# A minibinder against a bacterial response regulatory domain

The target was a response regulatory domain-containing protein from the bacterial candidate phyla.

Target sequence: MTLDDTTAARSRGAGLVLIADDTFDTRELYAMYLTQHGFAVLTVTDGEAAVETAVESRPDVIVLDFSMPRVDGIVATRRIKEHAQTRHIPVIIFTAFPHQAAQHSALEAGAAVFLTKPCLPEDLEATVRRLLDRRKDGR

Starting design, a 63-residue minibinder: GSVRVSARPKGKYIRIRVELDYEGIFRVEYIYRKEEQDPEKLRKLMERLRRLWEELLRELEAQ

Predicted complex (target, then binder):
């Protein structure tokens, strides 16, 4: 194993999480909590930025608000799953008003998890850790 | 501990990095579109982020 592989893993802490949400307070709440618990965090404000940042930074987990300007969470999920560099990254869709149609659309687009806002920051963290553990076990 | 806030342009985005030095260095980046951030808005946003993260640091140090 080379130093580059070890260094890249360590620079992510427990993992690199990308959060896309156009609400400042939401981004801050979850970014601060995850950072306290050992994660590196990137935040963006819309779905187009989420896709571009995911390609560039290759986060370990992506959390997308359902309703965002420009490119919504469903479209962003679909685009992430279309890129070879990012299609393996689990996507959590995070919404204030879960309708069955919204959940169905999210899973159909390739999201791994559908969560309802508000949720406790520790519940988001637990979901993130579960998805990371799944990837380490090769699935 | 300490909080450091800096901003760096990259393409059509500006990246605000917050580094929290508390039993290790922790990083968060807030990425915004340049077109949405004039210098005064950016300064105010960086000040707001500094205050929020310094408040968190004070809470951590009080534990």
């Amino acid at each position: 194993m080379t130093l580059d592989d070890t260094t890249a893993a360590r620079s992510r802490g427990a993992g690199l999480v990308l959060i896309a949400d156009d609400t400042f307070d939401t981004r801050e709440l979850y970014a601060m909590y995850l950072t306290q618990h050992g994660f590196a965090v990137l935040t963006v404000t819309d779905g187009e930025a989420a896709v571009e940042t995911a390609v560039e930074s290759r986060p370990d987990v992506i959390v997308l608000d359902f309703s965002m300007p420009r490119v919504d969470g469903i479209v962003a999920t679909r685009r992430i799953k279309e890129h070879a560099q990012t299609r393996h990254i689990p996507v959590i869709i995070f919404t204030a008003f879960p309708h069955q149609a919204a959940q169905h659309s999210a899973l159909e687009a390739g999201a791994a998890v559908f969560l309802t806002k508000p949720c406790l920051p520790e519940d988001l963290e637990a979901t993130v850790r579960r998805l990371l553990d799944r990837r380490k076990d090769g699935r | 501990g300490s909080v450091r806030v800096s901003a760096r342009p990259k393409g059509k985005y500006i990246r605000i990095r917050v580094e929290l030095d508390y039993e290790g260095i922790f990083r968060v980046e807030y990425i915004y579109r340049k077109e949405e951030q004039d210098p005064e808005k950016l300064r105010k946003l960086m000040e707001r982020l500094r205050r929020l993260w310094e408040e968190l640091l004070r809470e951590l140090e009080a534990q």

All structures here were computed, and every effect on binding comes from calculation rather than experiment.

The binder's third strand lay alongside a target strand, with Glu29 and Ile31 making backbone hydrogen bonds to the target's Val41 and Thr43. The binder's helix covered a neighbouring target helix: Leu45, Arg48, Leu49 and Leu52 surrounded the target's Phe24, while Trp53 and Leu56 rested on its Met32. Binder Lys10, Lys12, Arg15 and Arg33 formed salt bridges with an acidic patch comprising the target's Asp46, Glu48, Glu52 and Glu56.

Each step mutated the working design, meaning the best binder up to that point.

## Step 1: Lys12Ser + Leu56Val

Following Lys12Ser + Leu56Val, the complex showed severely impaired predicted binding. Valine kept leucine's contacts with the target's Met32 and Gln36. Serine, short and uncharged, lost the loop's salt bridges to the target's Glu48 and Glu52, the likelier cost. The starting design remained the working design.

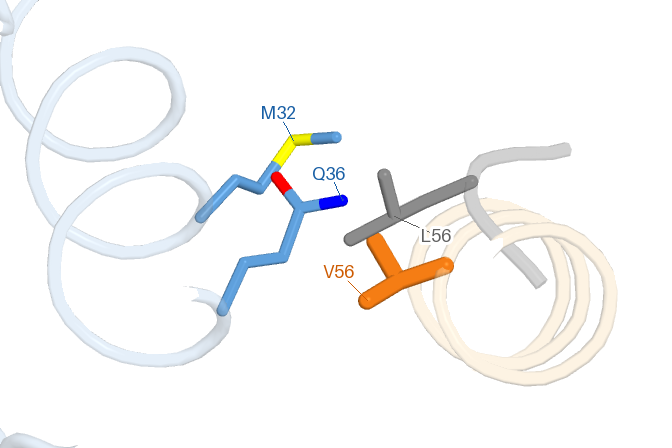
Leu56Val beside the target's Met32 and Gln36, with the old side chain gray, the new one orange and target residues blue. In every panel, a dashed line is a polar contact in that particular model; the text counts only contacts that most of the models share.

## Step 2: Arg15Val + Glu29Arg

The Arg15Val + Glu29Arg variant showed greatly reduced binding in the model and was dropped. Binder Arg29 preserved the strand pairing, which uses backbone atoms. Val15, however, could not replace arginine's salt bridge to the target's Glu56, and the bridge from binder Glu35 to target Arg70 also disappeared.

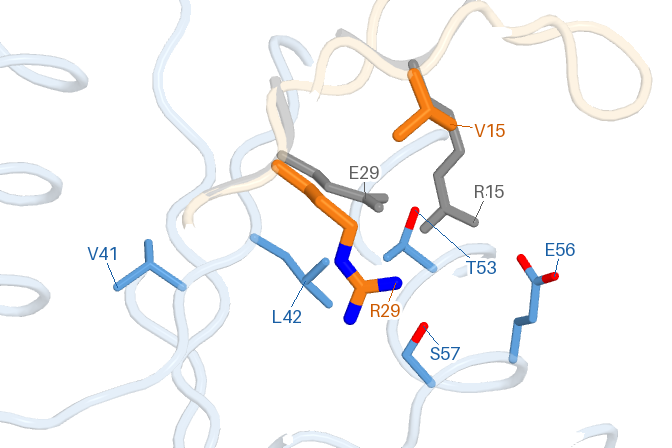
Arg15Val and Glu29Arg with the target's Val41, Leu42 and Glu56.

## Step 3: Tyr13Trp + Glu29Arg + Leu45Phe

Predicted binding strength for Tyr13Trp + Glu29Arg + Leu45Phe was far below that of the working design, which stood. The complex could not be modelled reliably, leaving the cause open. Tryptophan lacks the hydroxyl with which Tyr13 could hydrogen-bond to the target's Glu52, and phenylalanine added bulk where Leu45 had met the target's Phe24.

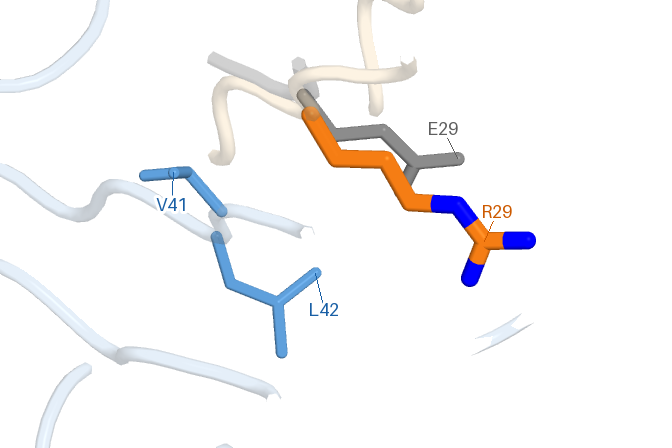
Glu29Arg near the target's Val41 and Leu42.

## Step 4: Lys12Arg + Tyr30Lys

After Lys12Arg + Tyr30Lys, computed binding was essentially unchanged, and neither mutation was adopted. Arg12 kept the salt bridges to the target's Glu48 and Glu52, suggesting that either long cation can serve there. Lys30 traded tyrosine's hydrogen bond to the target's Glu28 for a salt bridge but gave up contact with its Thr43. Binder Trp53 gained a hydrogen bond to Glu28.

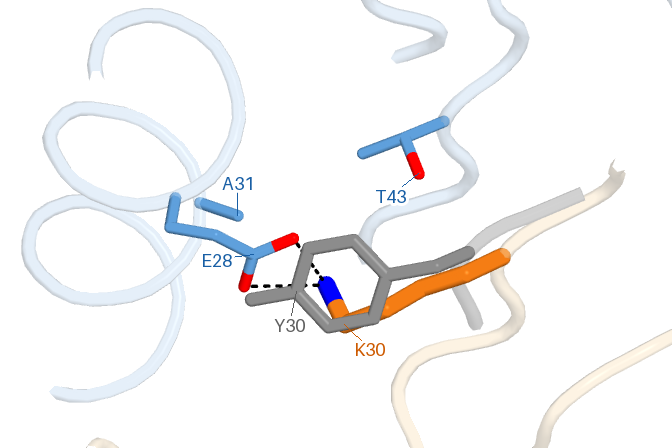
Tyr30Lys among the target's Glu28, Ala31 and Thr43.

## Step 5: Val28His + Arg33Lys

The Val28His + Arg33Lys variant was predicted to bind much more weakly, had no dependable placement and was rejected. Histidine put a polar ring where valine had nestled against the target's Thr35 and Val41. Lysine kept the charge but not the broad guanidinium group with which Arg33 had engaged the target's Asp46 and Glu48. Either could have mattered.

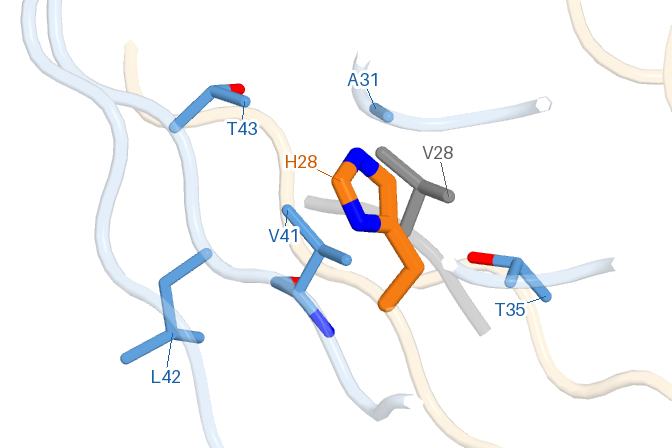
Val28His near the target's Ala31, Thr35 and Val41.

## Step 6: Val28Leu + Arg33Tyr + Leu56Ser

Modelled binding for Val28Leu + Arg33Tyr + Leu56Ser seemed far weaker than for the working design, which was retained. Again the docking was uncertain. The mutations enlarged position 28, removed the charge facing the target's Asp46 and Glu48, and withdrew nonpolar cover from its Met32.

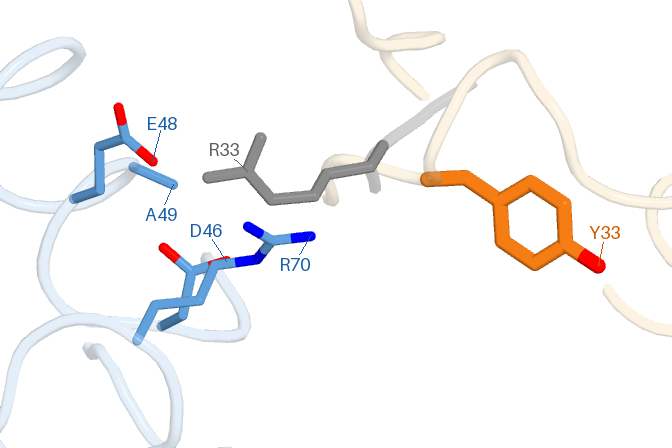
Arg33Tyr, laid onto the earlier design's pose, with the target's Asp46, Glu48 and Arg70.

## Step 7: Glu29Ser + Arg48Lys

With Glu29Ser + Arg48Lys, predicted binding fell sharply, and the pair was discarded. Glu29 had lain against the target's Leu42, while Arg48 had touched its Phe24 and paired with its Asp25. Shorter side chains might serve both sites less well, but no trustworthy complex emerged to show it.

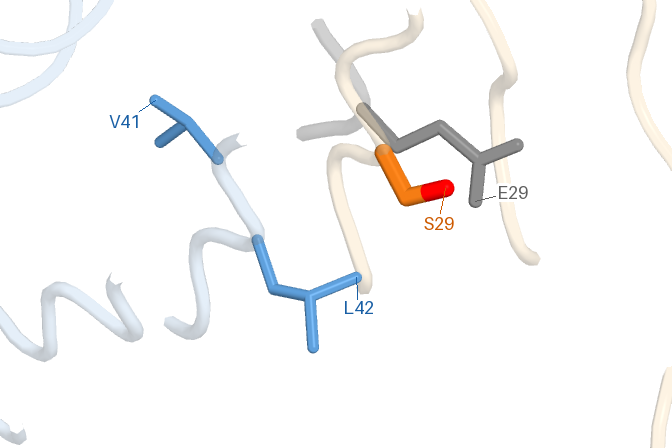
Glu29Ser beside the target's Val41 and Leu42.

## Step 8: Ile31Thr + Tyr32Ile

The Ile31Thr + Tyr32Ile variant showed reduced computed binding and was not kept. Thr31 maintained the strand pairing and contact with the target's Val44. Ile32 only grazed the target's Thr45 and lost tyrosine's hydrogen bond and packing with its Arg27, suggesting that the ring and hydroxyl were useful. The target's Glu28 also exchanged binder Tyr30 for Arg48 as its partner.

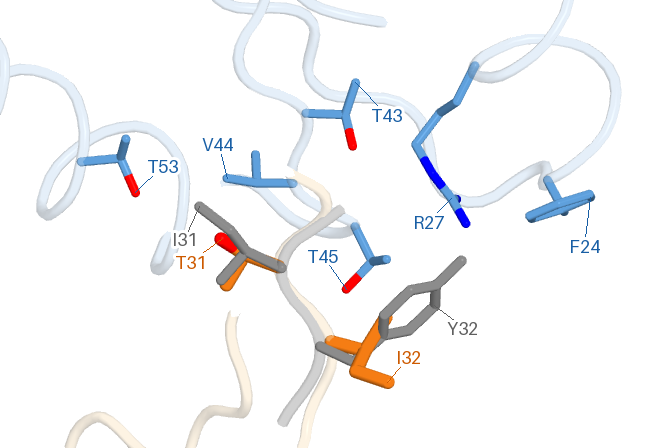
Ile31Thr and Tyr32Ile with the target's Arg27, Val44 and Thr45.

## Step 9: Phe26Leu + Leu52Phe + Trp53Tyr

Binding for Phe26Leu + Leu52Phe + Trp53Tyr was predicted to be far weaker, so the working design stayed. All three positions faced the target helix, where Trp53 had spanned Ala31, Met32 and Thr35. Redistributing aromatic bulk may have spoiled the fit, though the model was too uncertain to say.

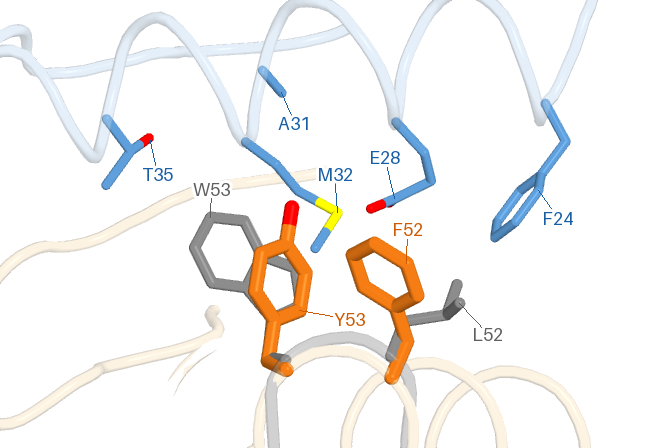
Leu52Phe and Trp53Tyr, laid onto the earlier design's pose, with the target's Phe24, Glu28 and Met32.

## Step 10: Glu29Tyr + Glu36Trp

Following Glu29Tyr + Glu36Trp, expected binding was heavily impaired, and the variant was set aside. Large aromatics replaced one glutamate in the paired strand and another in a loop that brushed the target's Thr45. Without a credible bound structure, the loss went unexplained.

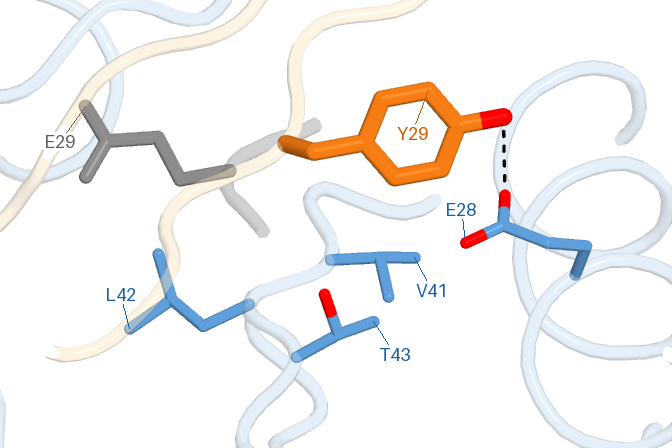
Glu29Tyr near the target's Val41, Leu42 and Thr43.

## Step 11: Arg27Leu + Glu29Gln + Leu56Lys

The Arg27Leu + Glu29Gln + Leu56Lys variant showed lower predicted binding and was dropped. Binder position 27 remained marginal to the interface, and Gln29 reproduced glutamate's contacts. Lys56 still lay on the target's Met32 and now hydrogen-bonded to its Gln36. These modest changes do not account for the decline.

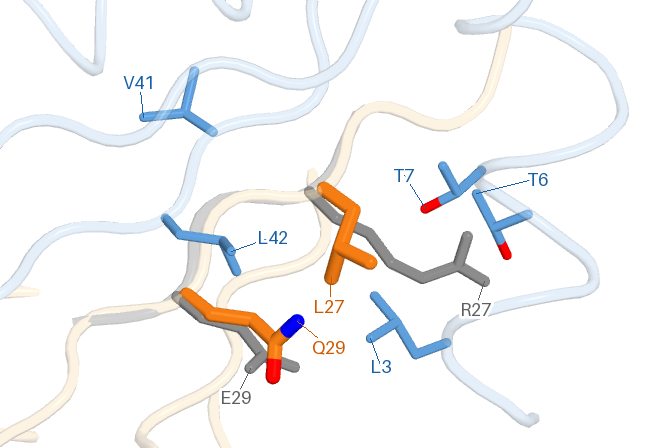
Arg27Leu and Glu29Gln with the target's Thr6, Val41 and Leu42.

## Step 12: Arg33Phe + Glu35Arg

Computed binding strength for Arg33Phe + Glu35Arg lay far below that of the working design, which was kept. No convincing complex formed in the model. Phenylalanine could not pair with the target's Asp46 and Glu48, and Arg35 put a positive charge where glutamate had paired with the target's Arg70. Charge mismatch is a plausible explanation.

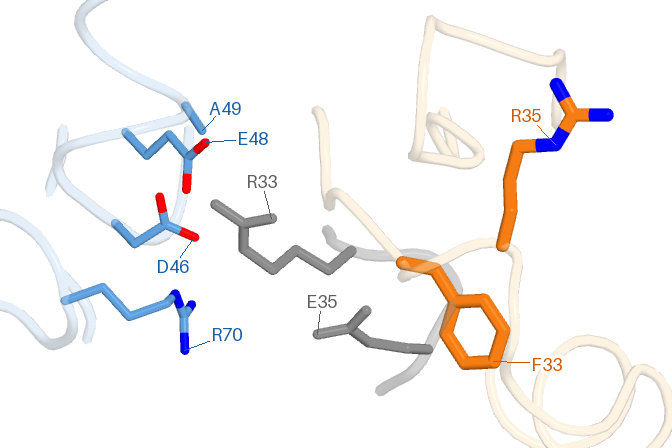
Arg33Phe and Glu35Arg with the target's Asp46, Glu48 and Arg70.

## Step 13: Ile31Leu + Leu49Val

After Ile31Leu + Leu49Val, modelled binding was much weaker, and both were rejected. Leu31 still met the target's Thr43 and Val44, and Val49 its Phe24, although the bridge from binder Arg15 to target Glu56 was lost. Altered side-chain branching may have disturbed the fit, but the contacts explain little of so large an effect.

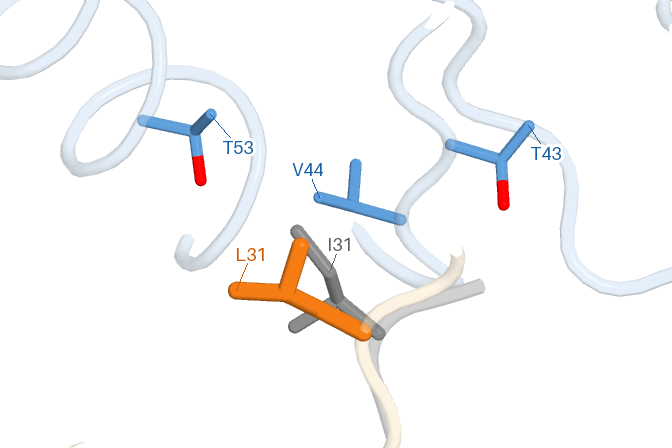
Ile31Leu beside the target's Thr43, Val44 and Thr53.

## Step 14: Leu45Ile + Leu52Arg

The Leu45Ile + Leu52Arg variant showed improved predicted binding and became the working design. Both helix positions gave up steady contact with the target's Phe24, but Arg52 lay along its Glu28 and Met32 and formed a salt bridge with Glu28. Binder Arg48 also paired with that glutamate, while Tyr30 let go of it. Arginine's nonpolar stem and charged tip probably suited this mixed surface, though neither mutation was tested alone.

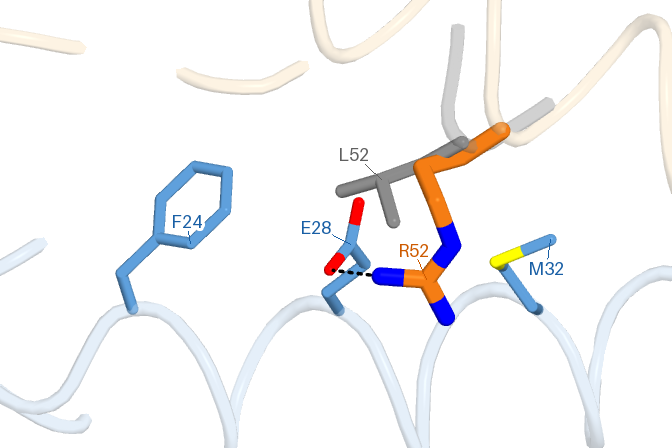
Leu52Arg with the target's Phe24, Glu28 and Met32.

## Step 15: Ile31Ser + Arg52Ser

Predicted binding for Ile31Ser + Arg52Ser was far weaker than for the new working design, and the pair was discarded. The binder's placement became unreliable. Serine offered little nonpolar surface for the target's Val44 at position 31, and no charge for its Glu28 at position 52.

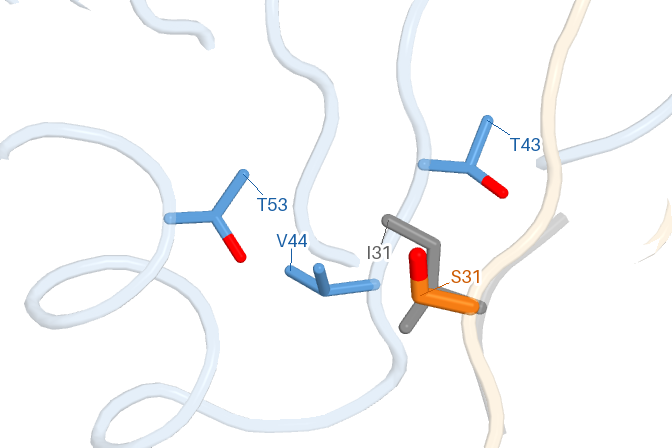
Ile31Ser near the target's Thr43, Val44 and Thr53.

## Step 16: Lys10Tyr + Glu35Trp

Following Lys10Tyr + Glu35Trp, computed binding dropped steeply, so the working design stood. Tyr10 touched and hydrogen-bonded to the target's Glu56 in place of lysine's salt bridge. Trp35 found no lasting partner, forfeiting the bridge to the target's Arg70. Aromatic surface seemed a poor substitute for charge pairing here.

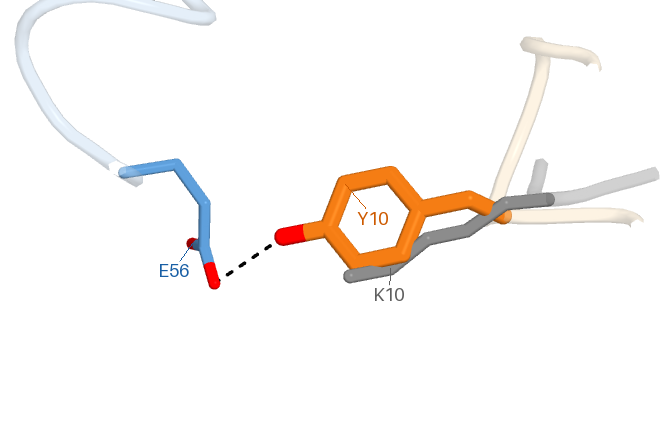
Lys10Tyr facing the target's Glu56.

## Step 17: Lys12Tyr + Tyr32Thr

The Lys12Tyr + Tyr32Thr variant showed greatly reduced predicted binding and was not adopted. Tyr12 lost the bridges to the target's Glu48 and Glu52, Thr32 lost the hydrogen bond to its Arg27, and binder Tyr13 released Glu52. New contacts, including a backbone hydrogen bond from binder Ile31 to target Thr45, apparently could not compensate.

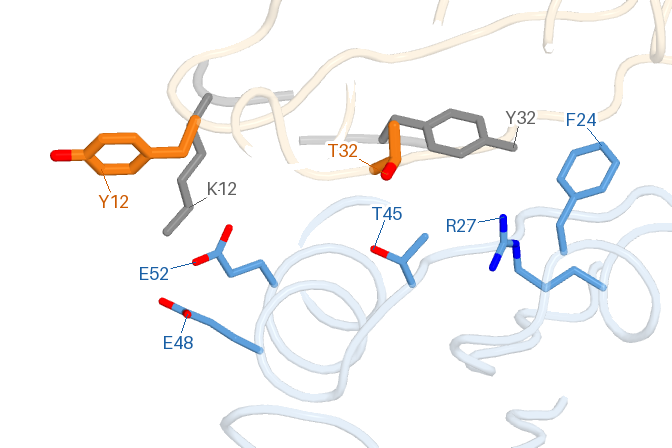
Lys12Tyr and Tyr32Thr with the target's Arg27, Thr45, Glu48 and Glu52.

## Step 18: Phe26Arg + Val28Ala + Tyr30Phe

Modelled binding strength for Phe26Arg + Val28Ala + Tyr30Phe was higher than for the working design, and all three were carried forward. Arg26 kept contact with the target's Thr35 and added hydrogen bonds to the backbone of Thr35 and Gln36, at a helix end where free carbonyls welcome a cation. Ala28 touched the target only lightly, while Phe30 extended its packing from the target's Ala31 and Thr43 to Arg27 and Glu28.

Binder Tyr32, Leu49 and Leu60 also gained contacts, with the target's Arg27, Glu28 and Gln36 respectively. Trimming position 28 and removing the hydroxyl at 30 may have let the surfaces settle together, but the credit cannot be divided.

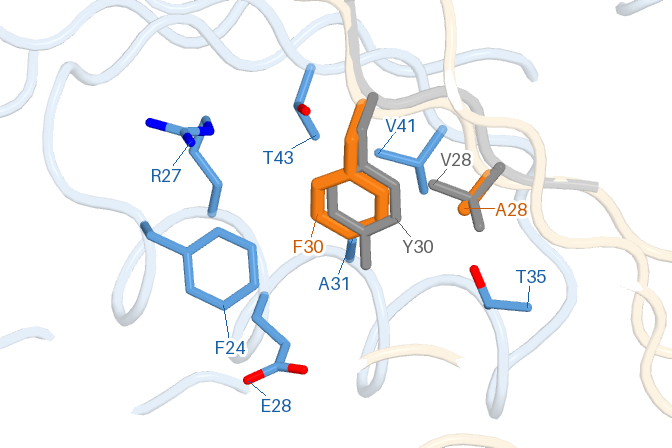
Val28Ala and Tyr30Phe with the target's Arg27, Glu28, Ala31, Val41 and Thr43.

## Step 19: Leu20Ala + Ile31Val + Glu35Arg

With Leu20Ala + Ile31Val + Glu35Arg, predicted binding was severely impaired and the docking doubtful, so the variant was rejected. Leu20 had only skimmed the target's Thr35. Valine offered less surface to the target's Val44, and Arg35 again risked repelling its Arg70.

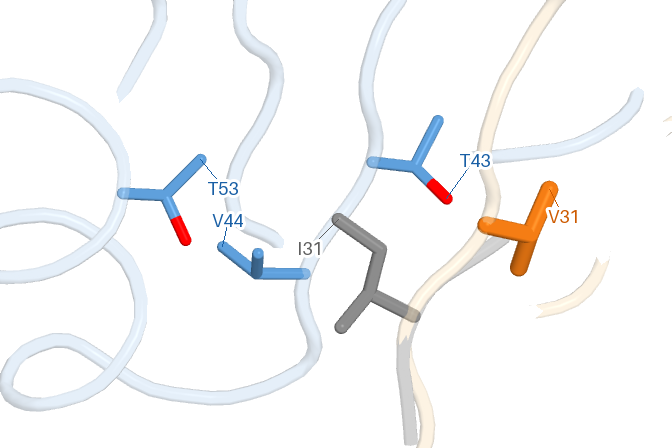
Ile31Val, laid onto the earlier design's pose, with the target's Thr43, Val44 and Thr53.

## The final design

The best design came from step 18 and carried Phe26Arg + Val28Ala + Tyr30Phe + Leu45Ile + Leu52Arg. Its interface was modelled with confidence, and its predicted binding was far stronger than at the start.

Final sequence: GSVRVSARPKGKYIRIRVELDYEGIRRAEFIYRKEEQDPEKLRKIMERLRRRWEELLRELEAQ

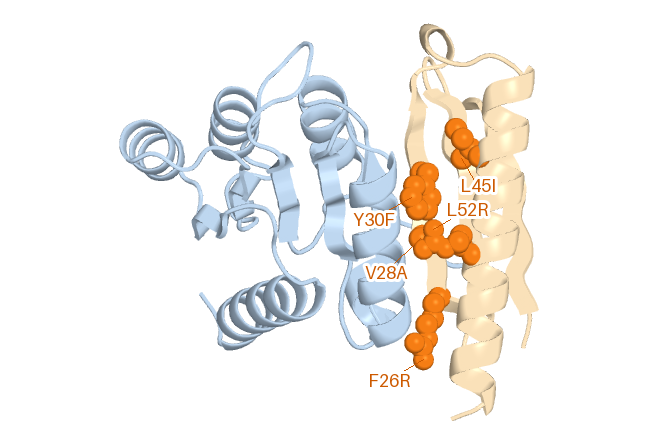
The final complex, with the target pale blue, the binder pale orange and side chains that differ from the start as orange spheres.

## What this target wants

Because mutations were always combined, preferences at single positions are inferences. The predictions favor a binder strand paired with the target's Val41 and Thr43, keeping Glu29 and Ile31; every variant that replaced either fared worse. On that strand, they favor a small residue at 28, phenylalanine at 30, tyrosine at 32, and arginine at 26 to reach the end of the target helix.

Against that helix, the predictions favor nonpolar packing from binder Leu49, Trp53 and Leu56 across the target's Phe24 and Met32, with Arg48 and Arg52 converging on its Glu28. The acidic patch calls for Lys10, lysine or arginine at 12, and Arg33, supported by a hydrogen bond from Tyr13. The target's Arg70 calls for an acid at binder position 35.

The changes to avoid, by these predictions, are replacing those salt bridges with neutral or aromatic side chains, reversing the charge at 35, enlarging position 28 and removing the ring at 32.